The target is a type II toxin-antitoxin system VapC family toxin from Leptospiraceae.

Target sequence: MRTILLDTQIILWFLLEDPKLPPIIKELCKEDQVRLLFHQVSLWEIQIKYDLGKLPLPEMPGYFLVNACIQSGLEKSVMQDEAIFFLTRLPNIHRDPFDRLLLSHAMINGWEFATTDEILKKYPVRILENIKT

Starting antibody Fv, numbered sequentially along each chain: VH: QVQLVQSGAEVKKPGASVKVSCKAFGYTFTRHQIHWVRQAPGQGLEWVGWINLNSGETNYAQKFQGRVTMTRDTSISTAYMELSRLRSDDTAVYYCARLLLLAKAFDIWGQGTMVTVSS VL: DIQMTQSPSSVSASVGDRVTIACRASESISRVFNWYQQRPGKAPQLLIYAAANLYSGVPSRFSGSGSGTDFTLTINSLQPEDFATYYCQQTYREPYTFGGGTKLEIK

Folding the sequences together gives this model.
Amino acid sequence: MRTILLDTQIILWFLLEDPKLPPIIKELCKEDQVRLLFHQVSLWEIQIKYDLGKLPLPEMPGYFLVNACIQSGLEKSVMQDEAIFFLTRLPNIHRDPFDRLLLSHAMINGWEFATTDEILKKYPVRILENIKT
Amino acid sequence: QVQLVQSGAEVKKPGASVKVSCKAFGYTFTRHQIHWVRQAPGQGLEWVGWINLNSGETNYAQKFQGRVTMTRDTSISTAYMELSRLRSDDTAVYYCARLLLLAKAFDIWGQGTMVTVSS
Amino acid sequence: DIQMTQSPSSVSASVGDRVTIACRASESISRVFNWYQQRPGKAPQLLIYAAANLYSGVPSRFSGSGSGTDFTLTINSLQPEDFATYYCQQTYREPYTFGGGTKLEIK
Repeated sequence: MRTILLDTQIILWFLLEDPKLPPIIKELCKEDQVRLLFHQVSLWEIQIKYDLGKLPLPEMPGYFLVNACIQSGLEKSVMQDEAIFFLTRLPNIHRDPFDRLLLSHAMINGWEFATTDEILKKYPVRILENIKT
Repeated sequence: QVQLVQSGAEVKKPGASVKVSCKAFGYTFTRHQIHWVRQAPGQGLEWVGWINLNSGETNYAQKFQGRVTMTRDTSISTAYMELSRLRSDDTAVYYCARLLLLAKAFDIWGQGTMVTVSS
Repeated sequence: DIQMTQSPSSVSASVGDRVTIACRASESISRVFNWYQQRPGKAPQLLIYAAANLYSGVPSRFSGSGSGTDFTLTINSLQPEDFATYYCQQTYREPYTFGGGTKLEIK
């Protein structure tokens, strides 16, 4: 069983069937032995971007977004205290608090992390291999 | 490639039924709704209804209630629309389309199935 | 049911022109509104969703605007392949409804 945490951008590309979505993600979503996760932190980030007018969706995200994720075969993961505490152990590579929380959750749980962002790949996390757009 | 492939053209007499198939390729079939839209010759587009491919739940436009039945077979990634008690004004191209849930838009369309109803 | 009224029903234009197509909803539909292109003998193809979001792979010369009841599709610098019929659609409330279409013809 492989468990893969998706970064926020990957979630959006997945739900919108965006061609920028790395092909490996589509392949993995067909496999019974793979869990693709969306995290509560990404829900928070998307809500903020929507409220700021930076992410124009047809509806307010809320349960519209949660239901879209679940119906698309993604599994929800939630905030863990241990991941928050683990933030102090992360290298100071960049400042985005949403990315750092996602990375922290992936690291403490031993999950693979799916991202196309080269900066995030510098963290000591299991990066999903063969991810390219 | 991601695509929806529909069954071939049909010629029917009034009072008969027609069943159009829509087979999905290149994506996870059960994770989307399939909507049906028809277009009479030289006319615009008319929404018929949808089927949730996971649950089998359906919803039909009032105009078609009682005459349309939508089903699916998840083992072969295929959706079906059956329209009964055909009339000449049911002559149209029938499209299946995938609802992209987060966009609330039809991103992938089948090629269309011409159904001709004539005496 | 929400009525979608498109104008004009047809337009003739030359390559390089700027073309604007309008669509009006009979009641407010916020931004839950799409544009489709249908080339002769082909299925519709998504151009714009949520009123202004360009679908992936659609050329940047297409743009959409509007909210509430009034929506616009604009094609900047018309190309030969843009010769088609354009449909607006609301997905705010079922039954989903389309505009009557705008046929774009090249002079």

All structures and binding effects here are computational predictions, not experimental measurements.

After the mutation light V32A, binding of the target is predicted to improve greatly. In CDR-L1, the original valine rests against P58 in a target loop. Alanine keeps that contact and adds a hydrogen bond between its own backbone and that of the proline. Neighboring light R31 gains the same kind of bond, and light A50 now meets target L57, although heavy R98 loses its salt bridge with target E17. Trimming the branched side chain probably lets the two backbones approach more closely. The mutation is carried forward.

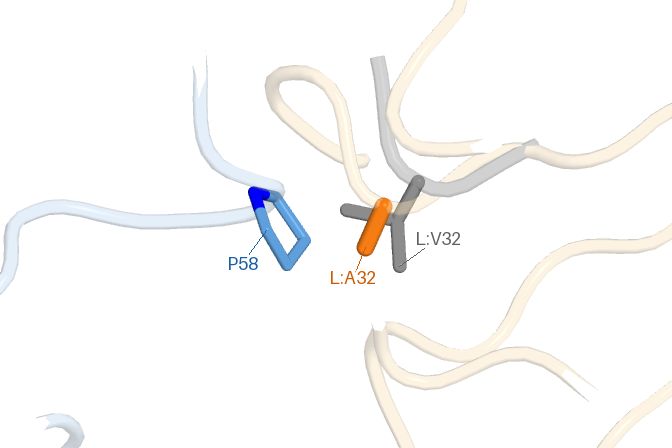
Light V32A beside target P58, with the old side chain in gray, the new one in orange and the target in blue. Only one of the repeated predictions is pictured each time, with dashes for its possible hydrogen bonds; the discussion ignores those that don't recur across predictions.

Against the target, heavy T30L + heavy R31L + light A32V is predicted to perform far worse than the best design so far. In CDR-H1, heavy L30 finds target E17 and S72, but heavy L31 loses the arginine's hydrogen bond to the target C29 backbone and makes no lasting contact. Restoring valine at light 32 removes that residue's backbone bond to target P58, and the binder shifts position. Undoing the earlier gain likely explains part of the loss, though the three effects cannot be separated.

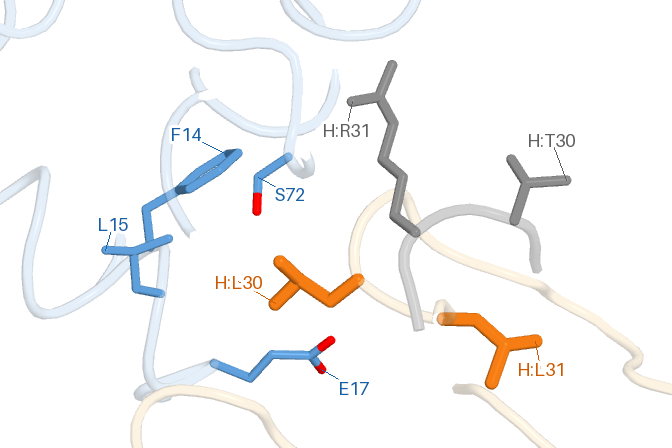
Heavy T30L + heavy R31L near target F14, L15, E17 and S72, with the old binder laid onto the new pose.

The combination heavy A103K + light R31L + light A50V is expected to leave the antibody less able to bind. The new CDR-H3 lysine hydrogen-bonds to the target L16 backbone, light L31 preserves the backbone bond to target P58, and light V50 in CDR-L2 adds contact with target P56. Elsewhere, however, heavy L100 leaves target L16, light N53 loses its bond to the target P56 backbone, and light S56 leaves target P19. The larger side chains may win their contacts by displacing more useful ones.

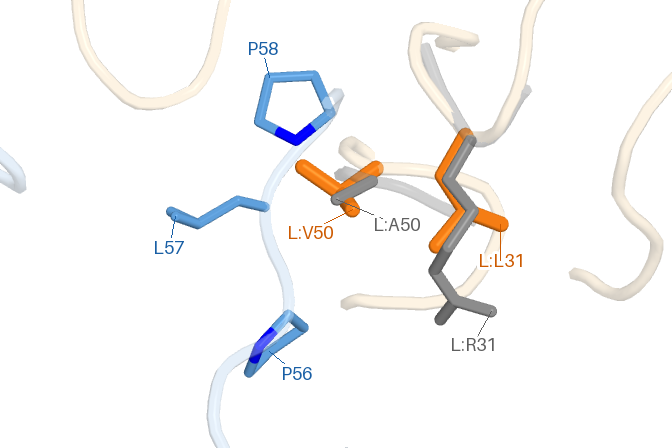
Light R31L + light A50V alongside target P56, L57 and P58.

For heavy R31K + light A32P + light S56I, the prediction points to a loss of affinity. Heavy K31 bonds to the backbone of target S72 instead of C29, while light I56 in CDR-L2 touches target P19 as the serine did. Light P32 still lies against target P58, but both backbone hydrogen bonds to that residue disappear. Proline has no amide hydrogen to donate, which makes it a plausible cause.

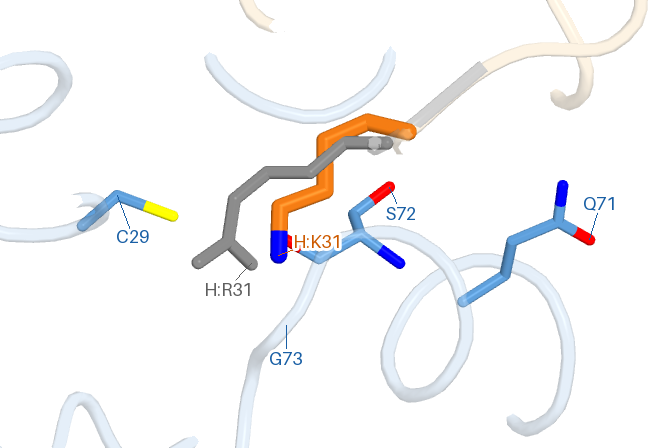
Heavy R31K, one of this design's mutations, with target C29, Q71, S72 and G73.

The takeaway for heavy R31K alone is that predicted binding holds steady. Lysine again bonds to the target S72 backbone, and it lies against target C29 and S72. One long hydrogen-bond donor apparently substitutes for another, suggesting that the preceding loss involves the light-chain mutations. With no clear gain, the arginine stays.

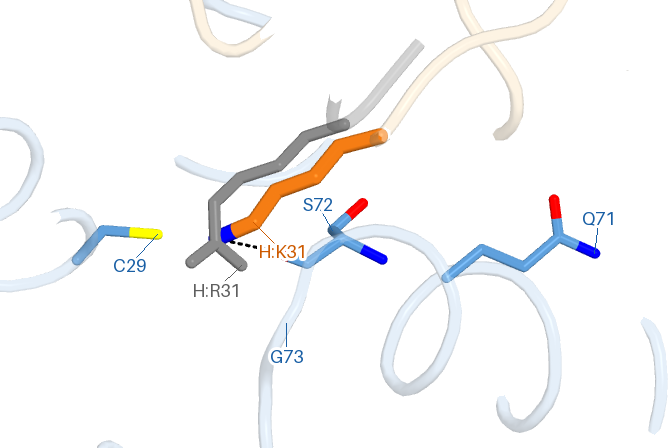
Heavy R31K on its own, with target C29, Q71, S72 and G73.

After heavy R98P + heavy L100W + heavy L101H, all in CDR-H3, computed binding deteriorates. Proline gives up the arginine's contact with target E17. Tryptophan bonds to the target L16 backbone but also leaves E17, while histidine keeps the leucine's contacts with target A68 and Q71. The binder settles differently, and heavy H32 loses its hydrogen bond to target E17 too. This retreat from the glutamate may outweigh the new contacts made by heavy F29.

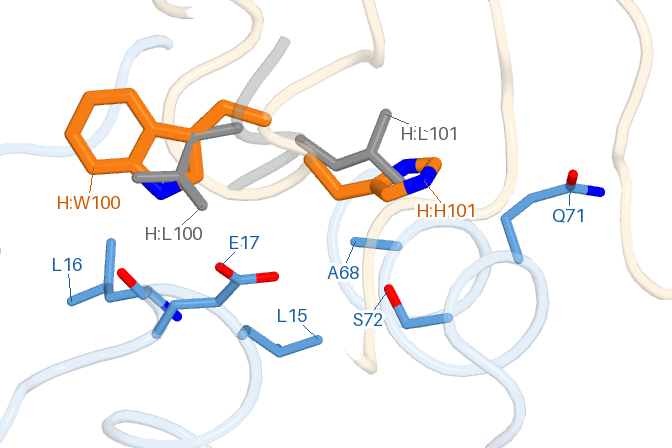
Heavy L100W + heavy L101H among target L15, L16, E17, A68, Q71 and S72.

Against the target, heavy R31H is predicted to perform on par with the best design so far. Like lysine, histidine moves the hydrogen bond from the backbone of target C29 to that of S72. Heavy N52 gains a bond to target Q71 and heavy R98 recovers its salt bridge, while light R31 loses its backbone bond to target P58. These exchanges seem to balance, and the mutation is not kept.

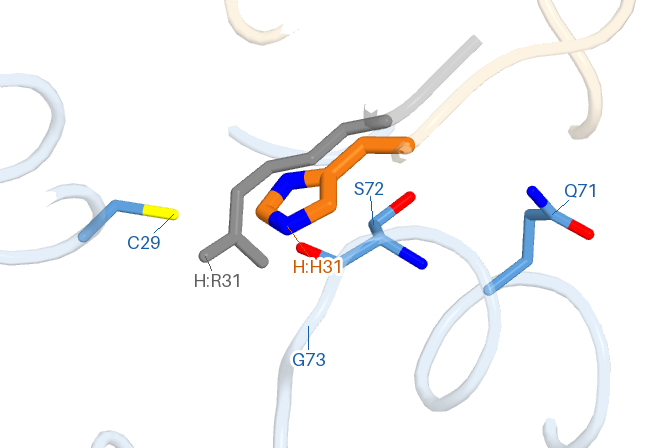
Heavy R31H next to target C29, Q71, S72 and G73.

The combination heavy T28V + heavy L101S + heavy L102V is expected to leave the antibody far less able to bind. Heavy V28 in CDR-H1 loses what was only a glancing contact. The larger changes lie in CDR-H3: serine merely grazes the target helix where leucine lay against A68 and Q71, and heavy V102 retains target L15 and L16 but no longer reaches L57 or F64. Shortening both leucines probably leaves a largely hydrophobic surface poorly covered, although neither change is tested alone.

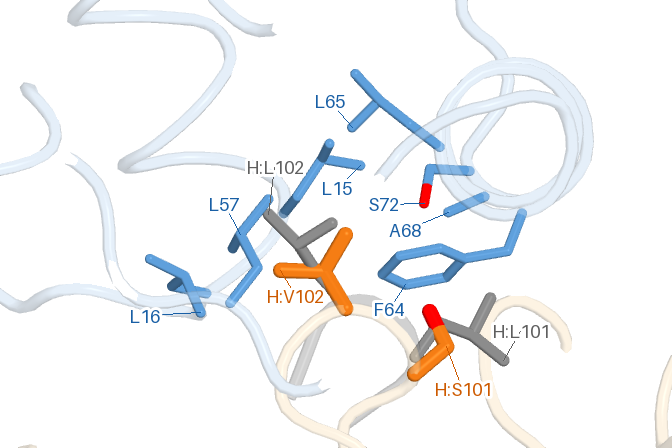
Heavy L101S + heavy L102V with target L15, L16, L57, F64, L65, A68 and S72.

For light I29V, the prediction points to little change in affinity. Neither side chain at this CDR-L1 position makes sustained contact with the target, so removing one carbon has no obvious direct cost. Light N53 loses some packing against target P56, apparently without consequence. The isoleucine is retained.

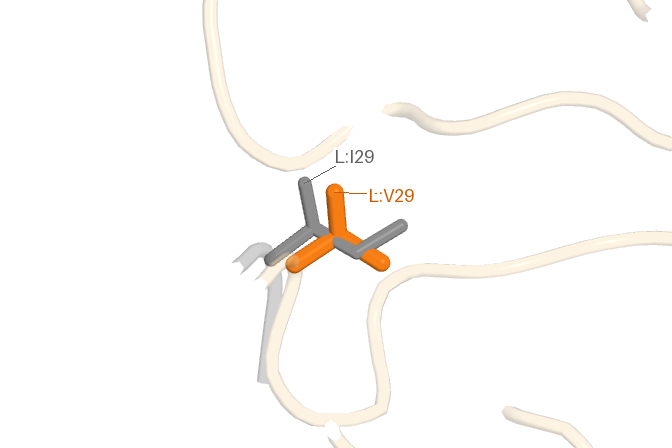
Light I29V, with no target residue close enough to be drawn.

The takeaway for light A50F is that predicted binding deteriorates sharply. Alanine touches target L57 and P58, and phenylalanine extends this to L16 and P56. Yet light R31 loses both its packing and its backbone bond with target P58, and light N53 loses its bond to target P56. The ring probably acts as a wedge between the light chain and the target loop. A side chain can touch more of the target while spoiling the fit around it.

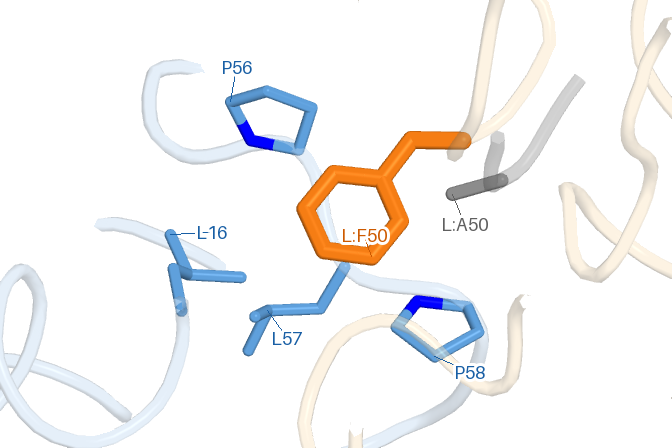
Light A50F beside target L16, P56, L57 and P58.

After heavy T28I + heavy D107N + light N53V, modelled binding improves. Heavy I28 sits against target C29 and K30, helix residues that threonine only brushed. Heavy N107 in CDR-H3 hydrogen-bonds to target E17, where aspartate made no stable contact, and the neutral amide may also relieve repulsion between two acids. Heavy R98 regains its salt bridge with that glutamate as heavy H32 lets go of it. Light V53 in CDR-L2 stays against target P56 but gives up its hydrogen bond. No single mutation can be credited, and all three are carried forward.

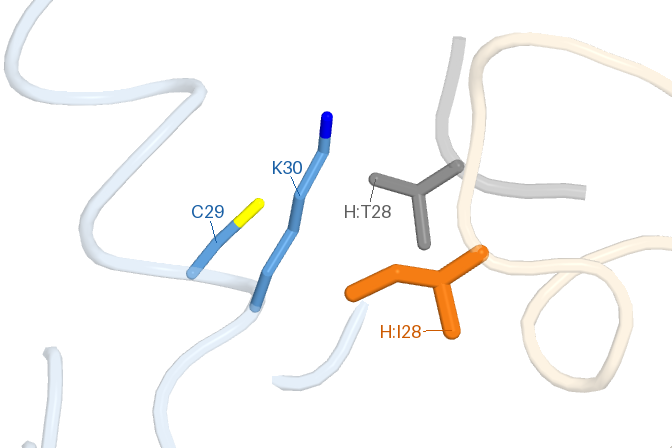
Heavy T28I with target C29 and K30.

Against the target, heavy Q33E is predicted to perform on par with the updated best design so far. Glutamine and glutamate alike only skim target Q71, which may be why a charge at this CDR-H1 position matters little. Heavy R31 adds a bond to the target S72 backbone without evident benefit, and the glutamine stays.

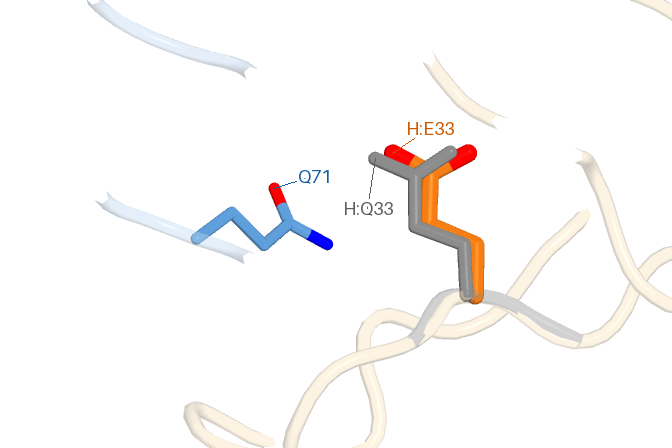
Heavy Q33E near target Q71.

The mutation light S30E is expected to leave the antibody about as able to bind as before. This CDR-L1 serine grazes target P58, and the longer glutamate also reaches target E59 and M60, but just as faintly. Light R31 regains a backbone bond to target P58, which suggests that this bond alone is not decisive. The mutation is not kept.

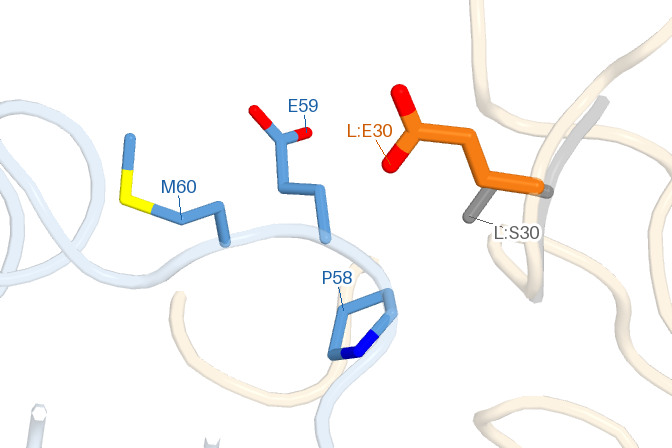
Light S30E near target P58, E59 and M60.

For heavy R31T + heavy L101Y + heavy K104H, the prediction points to a loss of affinity. The short threonine loses the bond to the target C29 backbone and the contacts with target S72 and G73. In CDR-H3, histidine replaces the lysine's salt bridge to target E59 with a hydrogen bond. Tyrosine spreads further along the target helix, adding F64 and N67, but this apparently fails to offset the polar losses. The design is set aside.

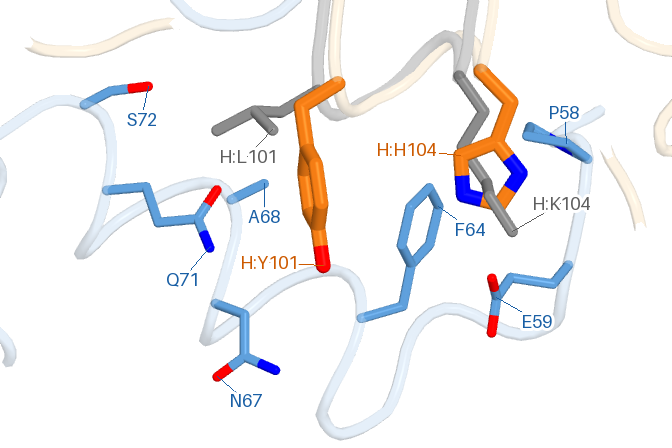
Heavy L101Y + heavy K104H with target P58, E59, F64, N67, A68, Q71 and S72.

The best design overall carries light V32A + heavy T28I + heavy D107N + light N53V. It is predicted to bind far better than the starting antibody, and its interface is modelled with confidence.

Final sequence: VH: QVQLVQSGAEVKKPGASVKVSCKAFGYIFTRHQIHWVRQAPGQGLEWVGWINLNSGETNYAQKFQGRVTMTRDTSISTAYMELSRLRSDDTAVYYCARLLLLAKAFNIWGQGTMVTVSS VL: DIQMTQSPSSVSASVGDRVTIACRASESISRAFNWYQQRPGKAPQLLIYAAAVLYSGVPSRFSGSGSGTDFTLTINSLQPEDFATYYCQQTYREPYTFGGGTKLEIK

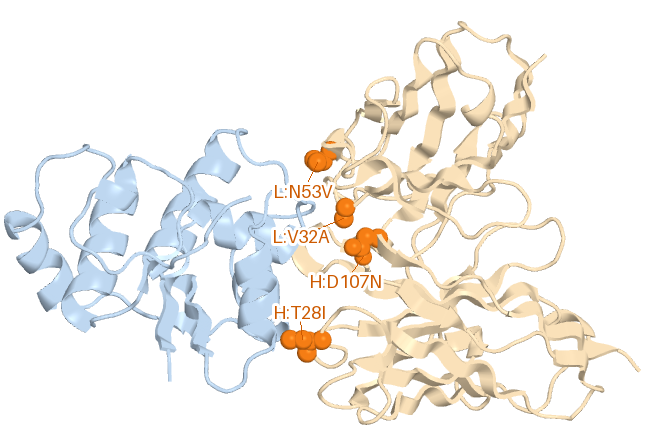
The whole final complex, with the target in pale blue, the binder in pale orange and the side chains that differ from the start as orange spheres.

For this target, the predictions most clearly favor small side chains facing the target loop from P56 to P58. Alanine at light 32 permits a backbone hydrogen bond, and alanine at light 50 appears to leave room for its neighbors. Valine and probably proline are best avoided at the former, as is a bulky ring at the latter.

The heavy-chain preferences rest mostly on combined mutations and are less certain. The predictions favor leucines over shorter residues at heavy 101 and 102, covering target L15, L16, L57, F64 and A68, with isoleucine at heavy 28 against target C29 and K30. They favor heavy R98, L100 and N107 around target E17, and a positive heavy K104 opposite target E59. Heavy 31 accepts arginine, lysine or histidine, each able to hydrogen-bond to the target backbone. Added bulk is best avoided wherever it costs these existing contacts.